A phenylalanine on a target helix lies at the middle of this site, where both helices of a 63-residue minibinder meet it. The target is a B box-type domain-containing protein from Adineta steineri.

Target sequence: MAMANNKTQCFKCNKDKITYPCEGCSQRFCLMDLTEHKQILNDELNNIANDYDEFKEIINDKKQNHSLIEQINEWEVNSIEIIRRKAQNCREIVIEHLLTFFNDIEMKFNDLSEQIKQIRHENEFKEVNLNYLKNQLIEITEILNNRSYISIQQNSQSFINEILIIISKSKFLRNNF

Starting binder: SDEELARLQREGRRLARMAARMWRANGGTPRLEPAFKAVALRVLQRTHTREQAEALVEEYFGE

This is the structural model for those sequences.
């Protein structure tokens, strides 16, 4: 090389040699020591890059954990709403049944009332007519005593999709080398 | 709701009064009084306590 080749002191070995500057630190090294110096710098940069990648994975895991808590909260809200809707539907079924039941009883009472008016209009308060009215009242009473038509039975199977927390290893795997 | 229960209770009372009126329209015959009272009591017990239903039956049949 046709450089101005005054020997200077190598920063590492301190011997008077042909030296070359490191572009990063501006210190002068002989060729062998410069090669080693650059390798050391490259290794330090790789360590910093690896530390950065490792730190980035930790931050992403914390961000995912925050999202997991939000998912649990959403499940809670949705599950409460499912329970509230189911209870309201059950109440509506019971109310409709009772209203229908009372309408059926009223129809029977209206029929009985007309029969009583007819008996009274015709002045036919005979034993046969009194026994007939008694038997109609017994029939209505039997309908009223039928409690087995509607009841509450708890279903043993879950209607809410339960969640589980799974904790696993291997979050720290690097990409393939 | 509370308003829906109150409506059901009013319907039960209306039917119990109707049973009492039918008994009086049949001449208030003592032979049939227990049968009419039983129907009214059972109707009322769907939406009232036993104590409330018994008191209402005595009121409606005493009118």
């Amino acid at each position: 090389m046709a450089m101005a080749n005054n020997k200077t002191q190598c920063f590492k070995c301190n011997k008077d040699k042909i030296t070359y500057p490191c572009e990063g630190c501006s210190q002068r090294f002989c060729l062998m020591d410069l090669t080693e110096h650059k390798q050391i710098l490259n290794d330090e940069l790789n360590n910093i890059a690896n530390d950065y990648d490792e730190f980035k994975e930790i931050i992403n895991d914390k961000k995912q954990n925050h999202s997991l808590i939000e998912q649990i909260n959403e499940w809670e809200v949705n599950s409460i709403e499912i329970i509230r809707r189911k209870a309201q539907n059950c109440r509506e079924i019971v109310i409709e049944h009772l209203l229908t039941f009372f309408n059926d009883i009223e129809m029977k009472f209206n029929d009985l009332s007309e029969q009583i008016k007819q008996i009274r209009h015709e002045n036919e308060f005979k034993e046969v007519n009194l026994n007939y009215l008694k038997n109609q009242l017994i029939e209505i009473t039997e309908i009223l005593n039928n409690r087995s038509y509607i009841s509450i039975q708890q279903n043993s199977q879950s209607f809410i999709n339960e969640i589980l927390i799974i904790i696993s290893k291997s979050k720290f795997l690097r990409n393939n080398f | 709701s509370d308003e829906e229960l109150a409506r059901l209770q009013r319907e039960g009372r209306r039917l119990a009064r109707m049973a009492a009126r039918m008994w009086r329209a049949n001449g208030g015959t003592p032979r049939l009084e227990p049968a009419f009272k039983a129907v009214a009591l059972r109707v009322l017990q769907r939406t009232h306590t036993r104590e409330q239903a018994e008191a209402l039956v005595e009121e409606y049949f005493g009118e």

That residue is the target's Phe109, covered by the binder's Leu15, Met18, Ala19 and Met22 from helix 1 and Val39 from helix 2. The site runs from the target's Ile95 and Phe102 at one end to Glu127 and Asn131 at the other; every residue numbered above 63 is the target's. All structures and binding changes here are computed, and none is confirmed by measurement.

R31L in the binder, compared with the starting design, produces looser predicted binding. Loop residue Arg31 forms a salt bridge with the target's Glu127 and a hydrogen bond to Asn131. Leucine can make neither, and the mutant has no reliable pose, so these links may matter in this background. The starting design remains the incumbent.

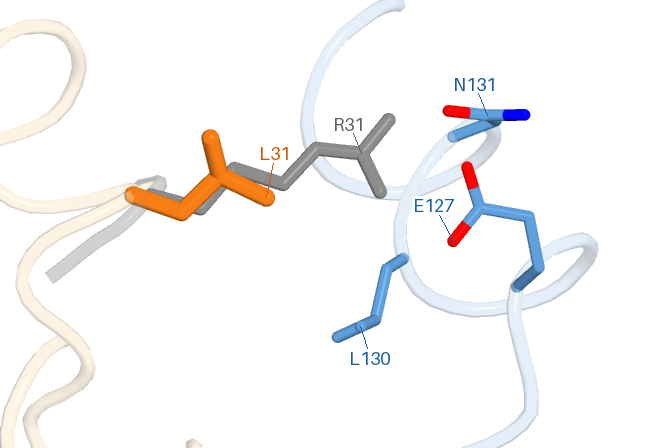
R31L on the earlier pose, with the old side chain gray, the new one orange and the target's Glu127, Leu130 and Asn131 blue. In every panel, a dashed line is a polar contact in that particular model; the text follows the consensus of the predictions, so the two can differ.

Predicted binding verdict for M18N: steady. Met18 lies against the target's Phe109 and Asn110, whereas Asn18 hydrogen-bonds to Asn103 and Glu106 in a different pose. Polar contacts may offset the lost packing. The replacement is not kept.

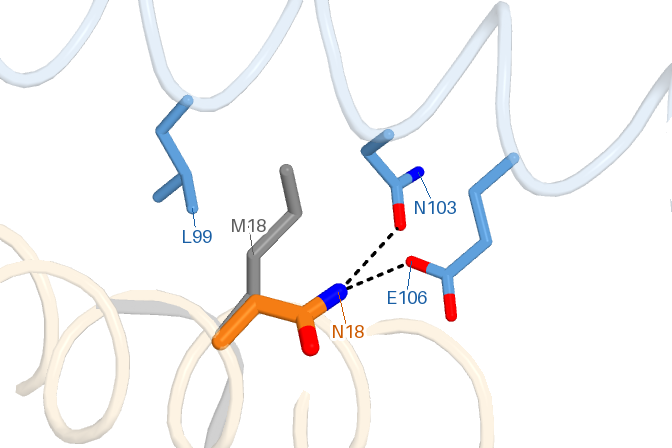
M18N with the target's Leu99, Asn103 and Glu106, the old binder overlaid on the new pose.

Swapping in A19L is expected to make a far stronger binder. Both side chains touch the target's Phe109, but leucine probably fills space beside the ring that a methyl group leaves open, burying more nonpolar surface. This mutant becomes the incumbent.

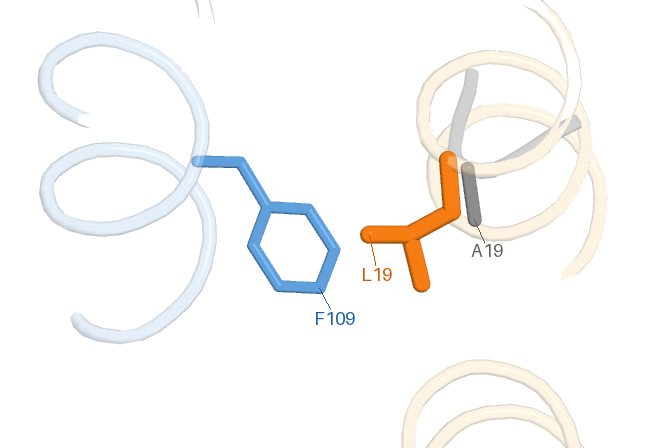
A19L beside the target's Phe109.

Computed affinity class for T29I with V39T: severely compromised. Loop residue Thr29 has no consistent target contact, while Val39 nestles among the target's Phe109, Leu137 and Ile140. The mutant cannot be placed with confidence. A hydroxyl in that greasy patch is a plausible cause, though the two replacements are not separated.

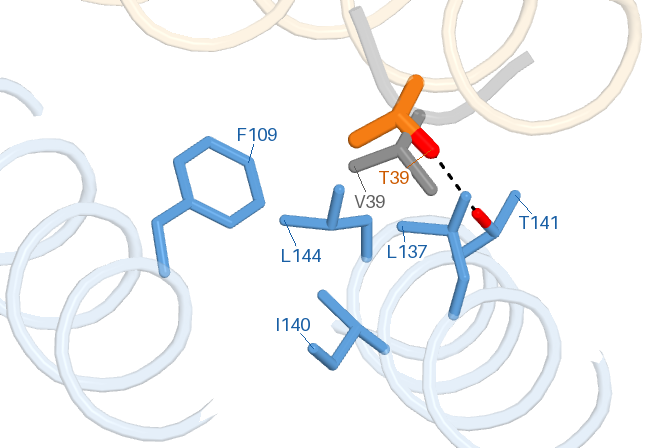
V39T among the target's Phe109, Leu137 and Ile140.

F36Y, compared with the incumbent, produces looser modelled binding. Phe36 in helix 2 rests on the target's Leu137; Tyr36 instead meets the distant Ile95 in a changed pose. The added hydroxyl may fit poorly in the original arrangement.

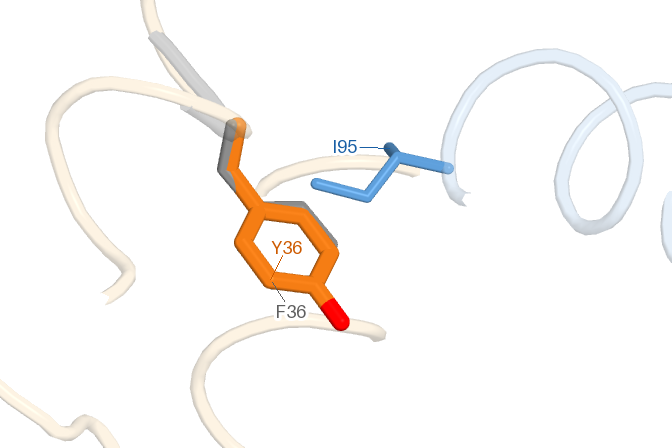
F36Y with the target's Ile95, the old binder overlaid on the new pose.

Predicted verdict for L32F with V43I: much worse. In helix 2, Leu32 contacts the target's Leu133 and Lys134, and Val43 contacts Leu144. With both enlarged, no dependable pose emerges. Crowding is possible, but neither replacement can be singled out.

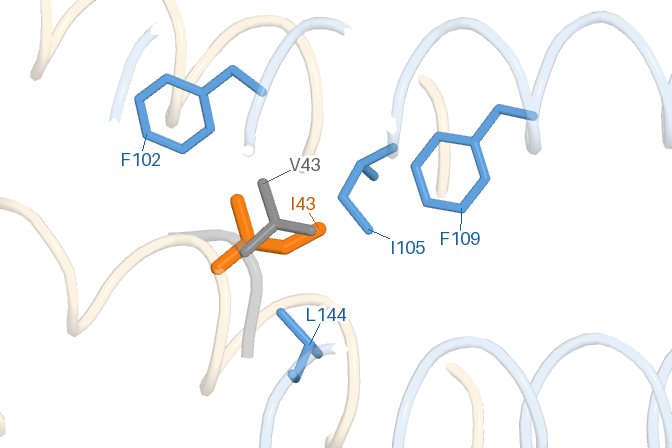
V43I near the target's Phe102, Phe109 and Leu144.

Swapping in N26A and R46Q gives a stronger binder by prediction. Asn26, at the end of helix 1, only grazes the target's Ile116, Phe125, Leu130 and Leu133, whereas Ala26 settles against Phe125. Gln46 in helix 2 keeps arginine's packing with the target's Phe101 and Phe102, and trades a hydrogen bond to the Leu144 backbone for one to Arg147. Alanine may suit its nonpolar neighbours, and glutamine may avoid repulsion from Arg147; either or both could explain the gain. Both enter the incumbent alongside Leu19.

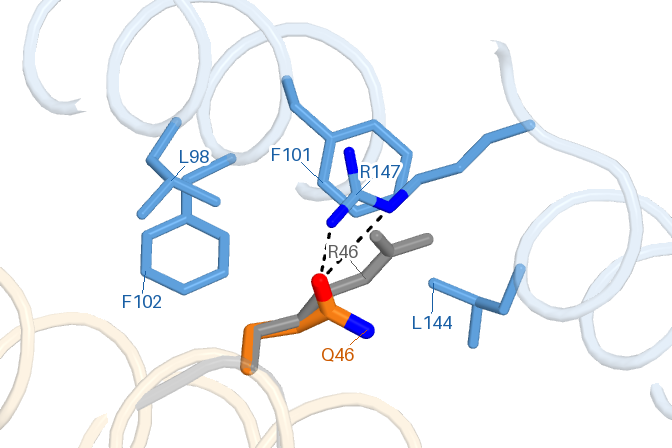
R46Q with the target's Phe101, Phe102, Leu144 and Arg147.

Modelled affinity class for A26S with F36L: badly compromised. The incumbent sets Ala26 against the target's Phe125 and Phe36 against Leu137, but the mutant has no trustworthy placement. Added polarity at 26 or the missing ring at 36 could be responsible.

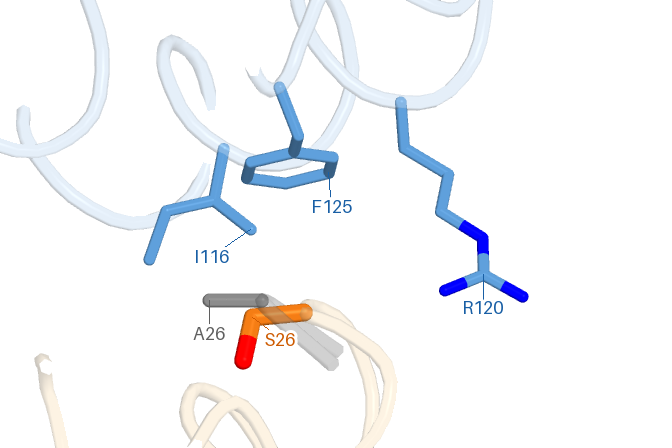
A26S near the target's Ile116, Arg120 and Phe125.

L32W with R42L produces looser predicted binding than the incumbent. Trp32 retains the target's Leu130 and Lys134 but loses Leu133. In helix 2, Leu42 keeps the target's Leu144 and adds Thr141, but gives up arginine's packing and hydrogen bond with Asn145. The binder's Ala26 also leaves Phe125. The bulky indole, the missing bond or both may be costly.

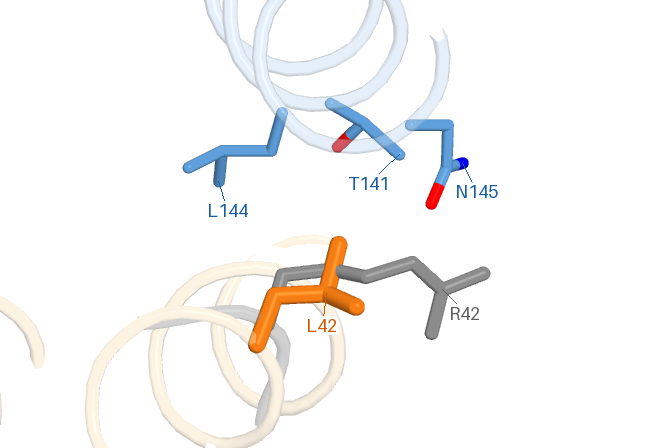
R42L with the target's Thr141, Leu144 and Asn145.

Computed binding verdict for A26S alone: steady. Serine contacts the target's Phe125 as alanine does. This points to F36L, alone or in combination, as the source of the earlier pair's loss. Ala26 stays.

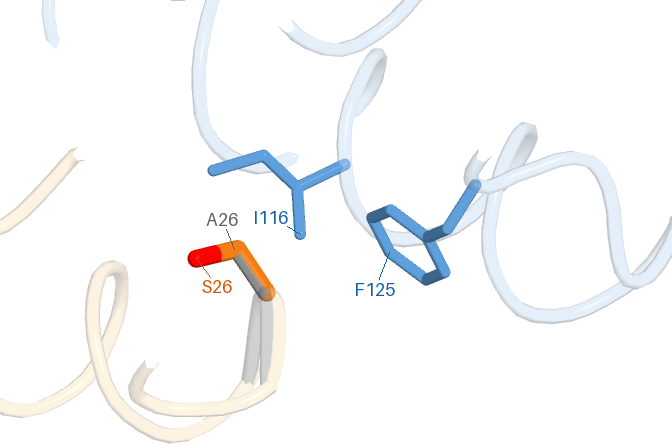
A26S beside the target's Ile116 and Phe125.

Swapping in R24K is expected to leave an equally good binder. Neither side chain at this helix 1 position engages the target consistently, and the charge is conserved. The incumbent is unchanged.

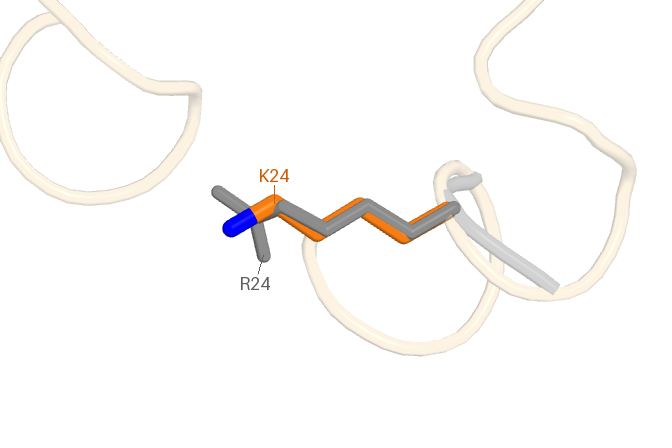
R24K, with no target residue near enough to draw.

Predicted affinity class for E4I with L15S: heavily compromised. In helix 1, Ile4 touches the target's Ile95 just as Glu4 does. Leu15 spans the target's Phe102, Glu106 and Phe109, but Ser15 reaches only Phe109. Elsewhere, the binder's Leu32 loses Leu130 and Gln46 loses Phe102, while Glu11 no longer sits near the like-charged Glu106. Lost hydrophobic cover at 15 is the likelier cause, though it is not isolated.

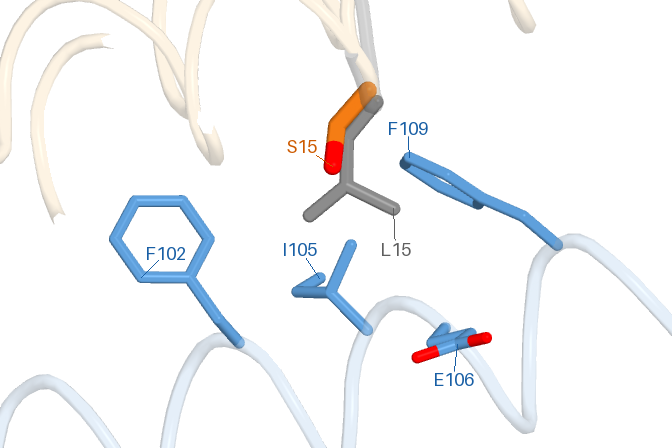
L15S with the target's Phe102, Glu106 and Phe109.

G27S with R31L produces modelled binding equivalent to the incumbent's. In the loop, Ser27 brushes the target's Phe125, where glycine has no lasting contact. Leu31 exchanges the polar links to the target's Glu127 and Asn131 for packing against Leu130. The contrast with R31L in the starting design may reflect Ser27 or firmer anchoring elsewhere. Neither replacement is kept.

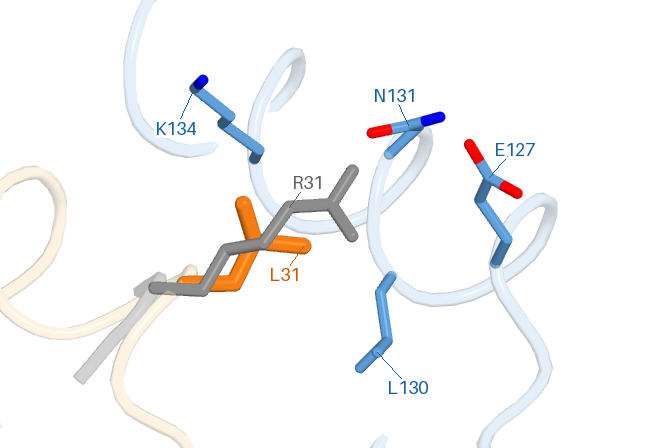
R31L with the target's Glu127, Leu130, Asn131 and Lys134.

Predicted binding verdict for R31I: steady. Isoleucine loses both of arginine's polar links and only skims the target's Leu130. The incumbent therefore seems not to depend on those links, even without Ser27.

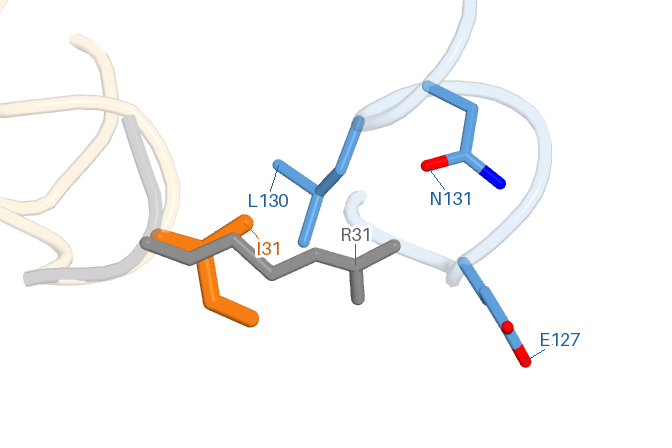
R31I near the target's Glu127, Leu130 and Asn131.

Swapping in R31K leaves a comparable binder by computation. Lysine keeps the hydrogen bond to the target's Asn131 and leans on Leu130, but lacks the Glu127 salt bridge, which again looks dispensable. Arg31 stays.

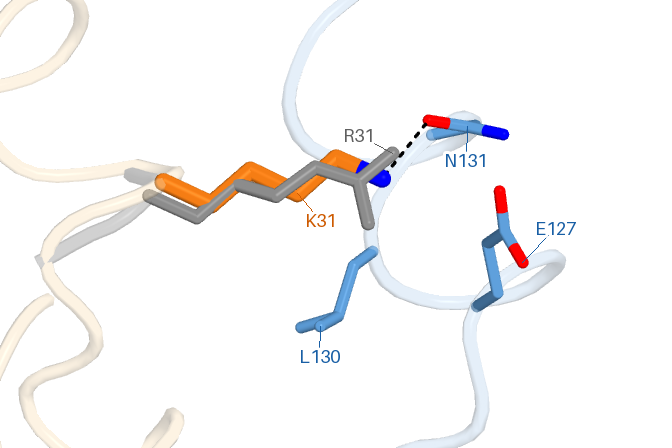
R31K beside the target's Glu127, Leu130 and Asn131.

Expected affinity class for A38G: unaltered. Ala38 in helix 2 has only a glancing contact with the target's Thr141, so glycine apparently sacrifices little by losing it. The incumbent keeps alanine.

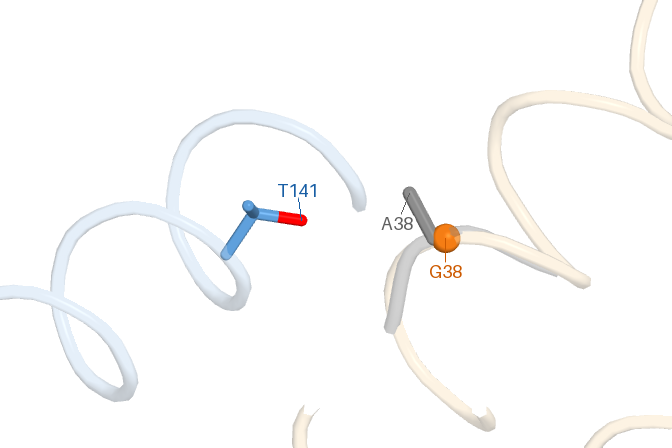
A38G opposite the target's Thr141.

A26P, compared with the incumbent, produces equivalent predicted binding. Position 26 lets go of the target's Phe125 and the binder's Thr29 takes it up, while Val39 loses the target's Ile140. The loop may be compensating for the change at the helix end. Proline is not adopted.

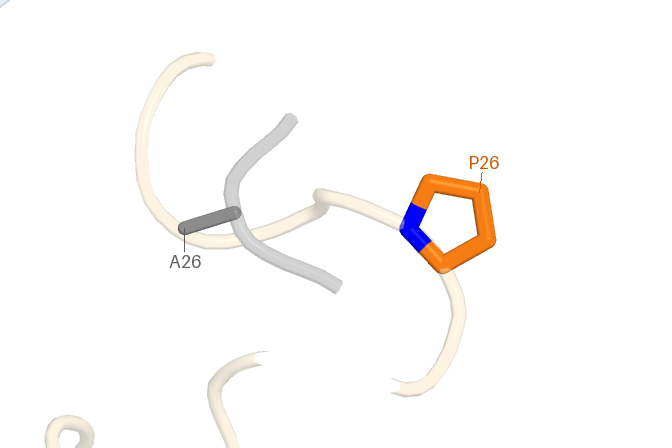
A26P, the old binder overlaid on the new pose, with no target residue near enough to draw.

Modelled binding verdict for R14N: worsened. Arg14 in helix 1 forms a salt bridge with the target's Glu106, while the shorter, neutral asparagine finds no stable partner. The positive charge may be especially useful because the binder's Glu11 also lies near Glu106.

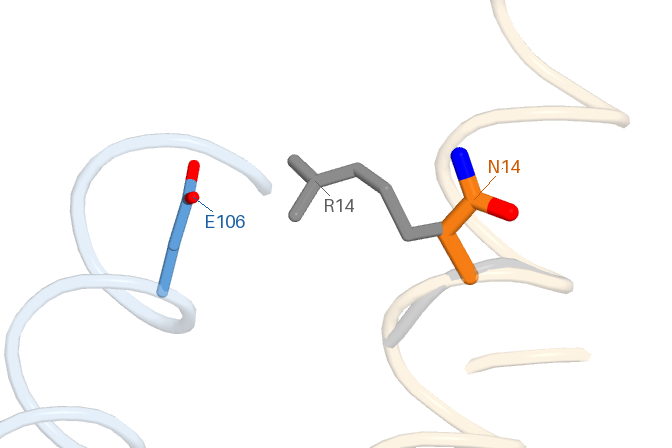
R14N with the target's Glu106.

Swapping in V43T and Q46R is predicted to leave a far weaker binder. Val43 sits against the target's Phe109 and Leu144, and Gln46 contacts Phe101, Phe102 and Arg147; the mutant yields no convincing pose. Earlier designs dock with Arg46, so suspicion falls on burying the threonine hydroxyl, although arginine may contribute.

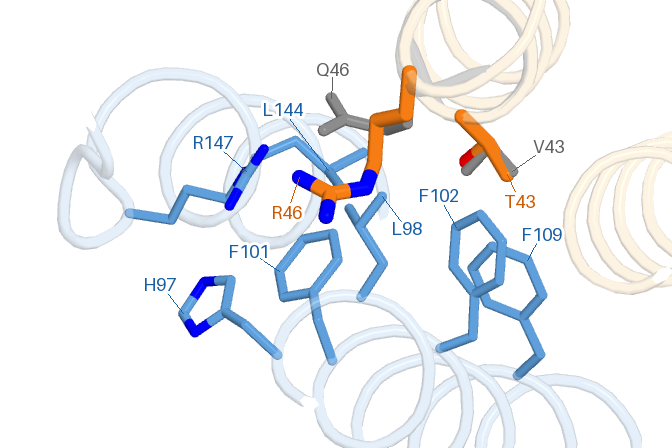
V43T and Q46R on the earlier pose, with the target's Phe101, Phe102, Phe109, Leu144 and Arg147.

The best design overall carries A19L, N26A and R46Q. Its predicted binding is far better than the starting design's, and its interface is modelled with moderate confidence.

Final binder: SDEELARLQREGRRLARMLARMWRAAGGTPRLEPAFKAVALRVLQQTHTREQAEALVEEYFGE

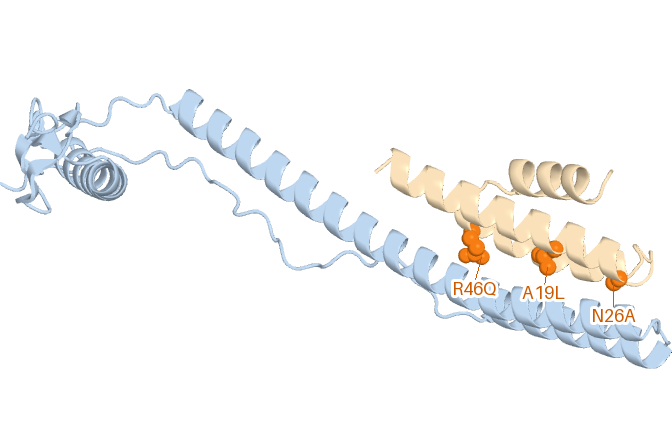
The final complex, with the target pale blue, the binder pale orange and the A19L, N26A and R46Q side chains as orange spheres.

The predictions favor a binder that surrounds the target's Phe109 and nearby Phe102, Leu137 and Leu144 with nonpolar side chains. Leucine at binder position 19 is the clearest single gain, supported by Leu15, Val39 and Val43, whose evidence comes from paired replacements. Leu8 and Met22 extend this surface but are untested. Phenylalanine is preferred at 36 and, less certainly, leucine at 32.

Around that core, the predictions favor Arg14 opposite the target's Glu106, and a small residue at 26 together with neutral Gln46 near the target's Arg147. Arg42's hydrogen bond may also be worth keeping. Binder positions 24, 38 and, in the improved background, 31 tolerate the replacements tried. The changes to avoid are polar side chains at 15, 39 or 43, aromatic bulk at 32, tyrosine or leucine at 36, and loss of the charge at 14.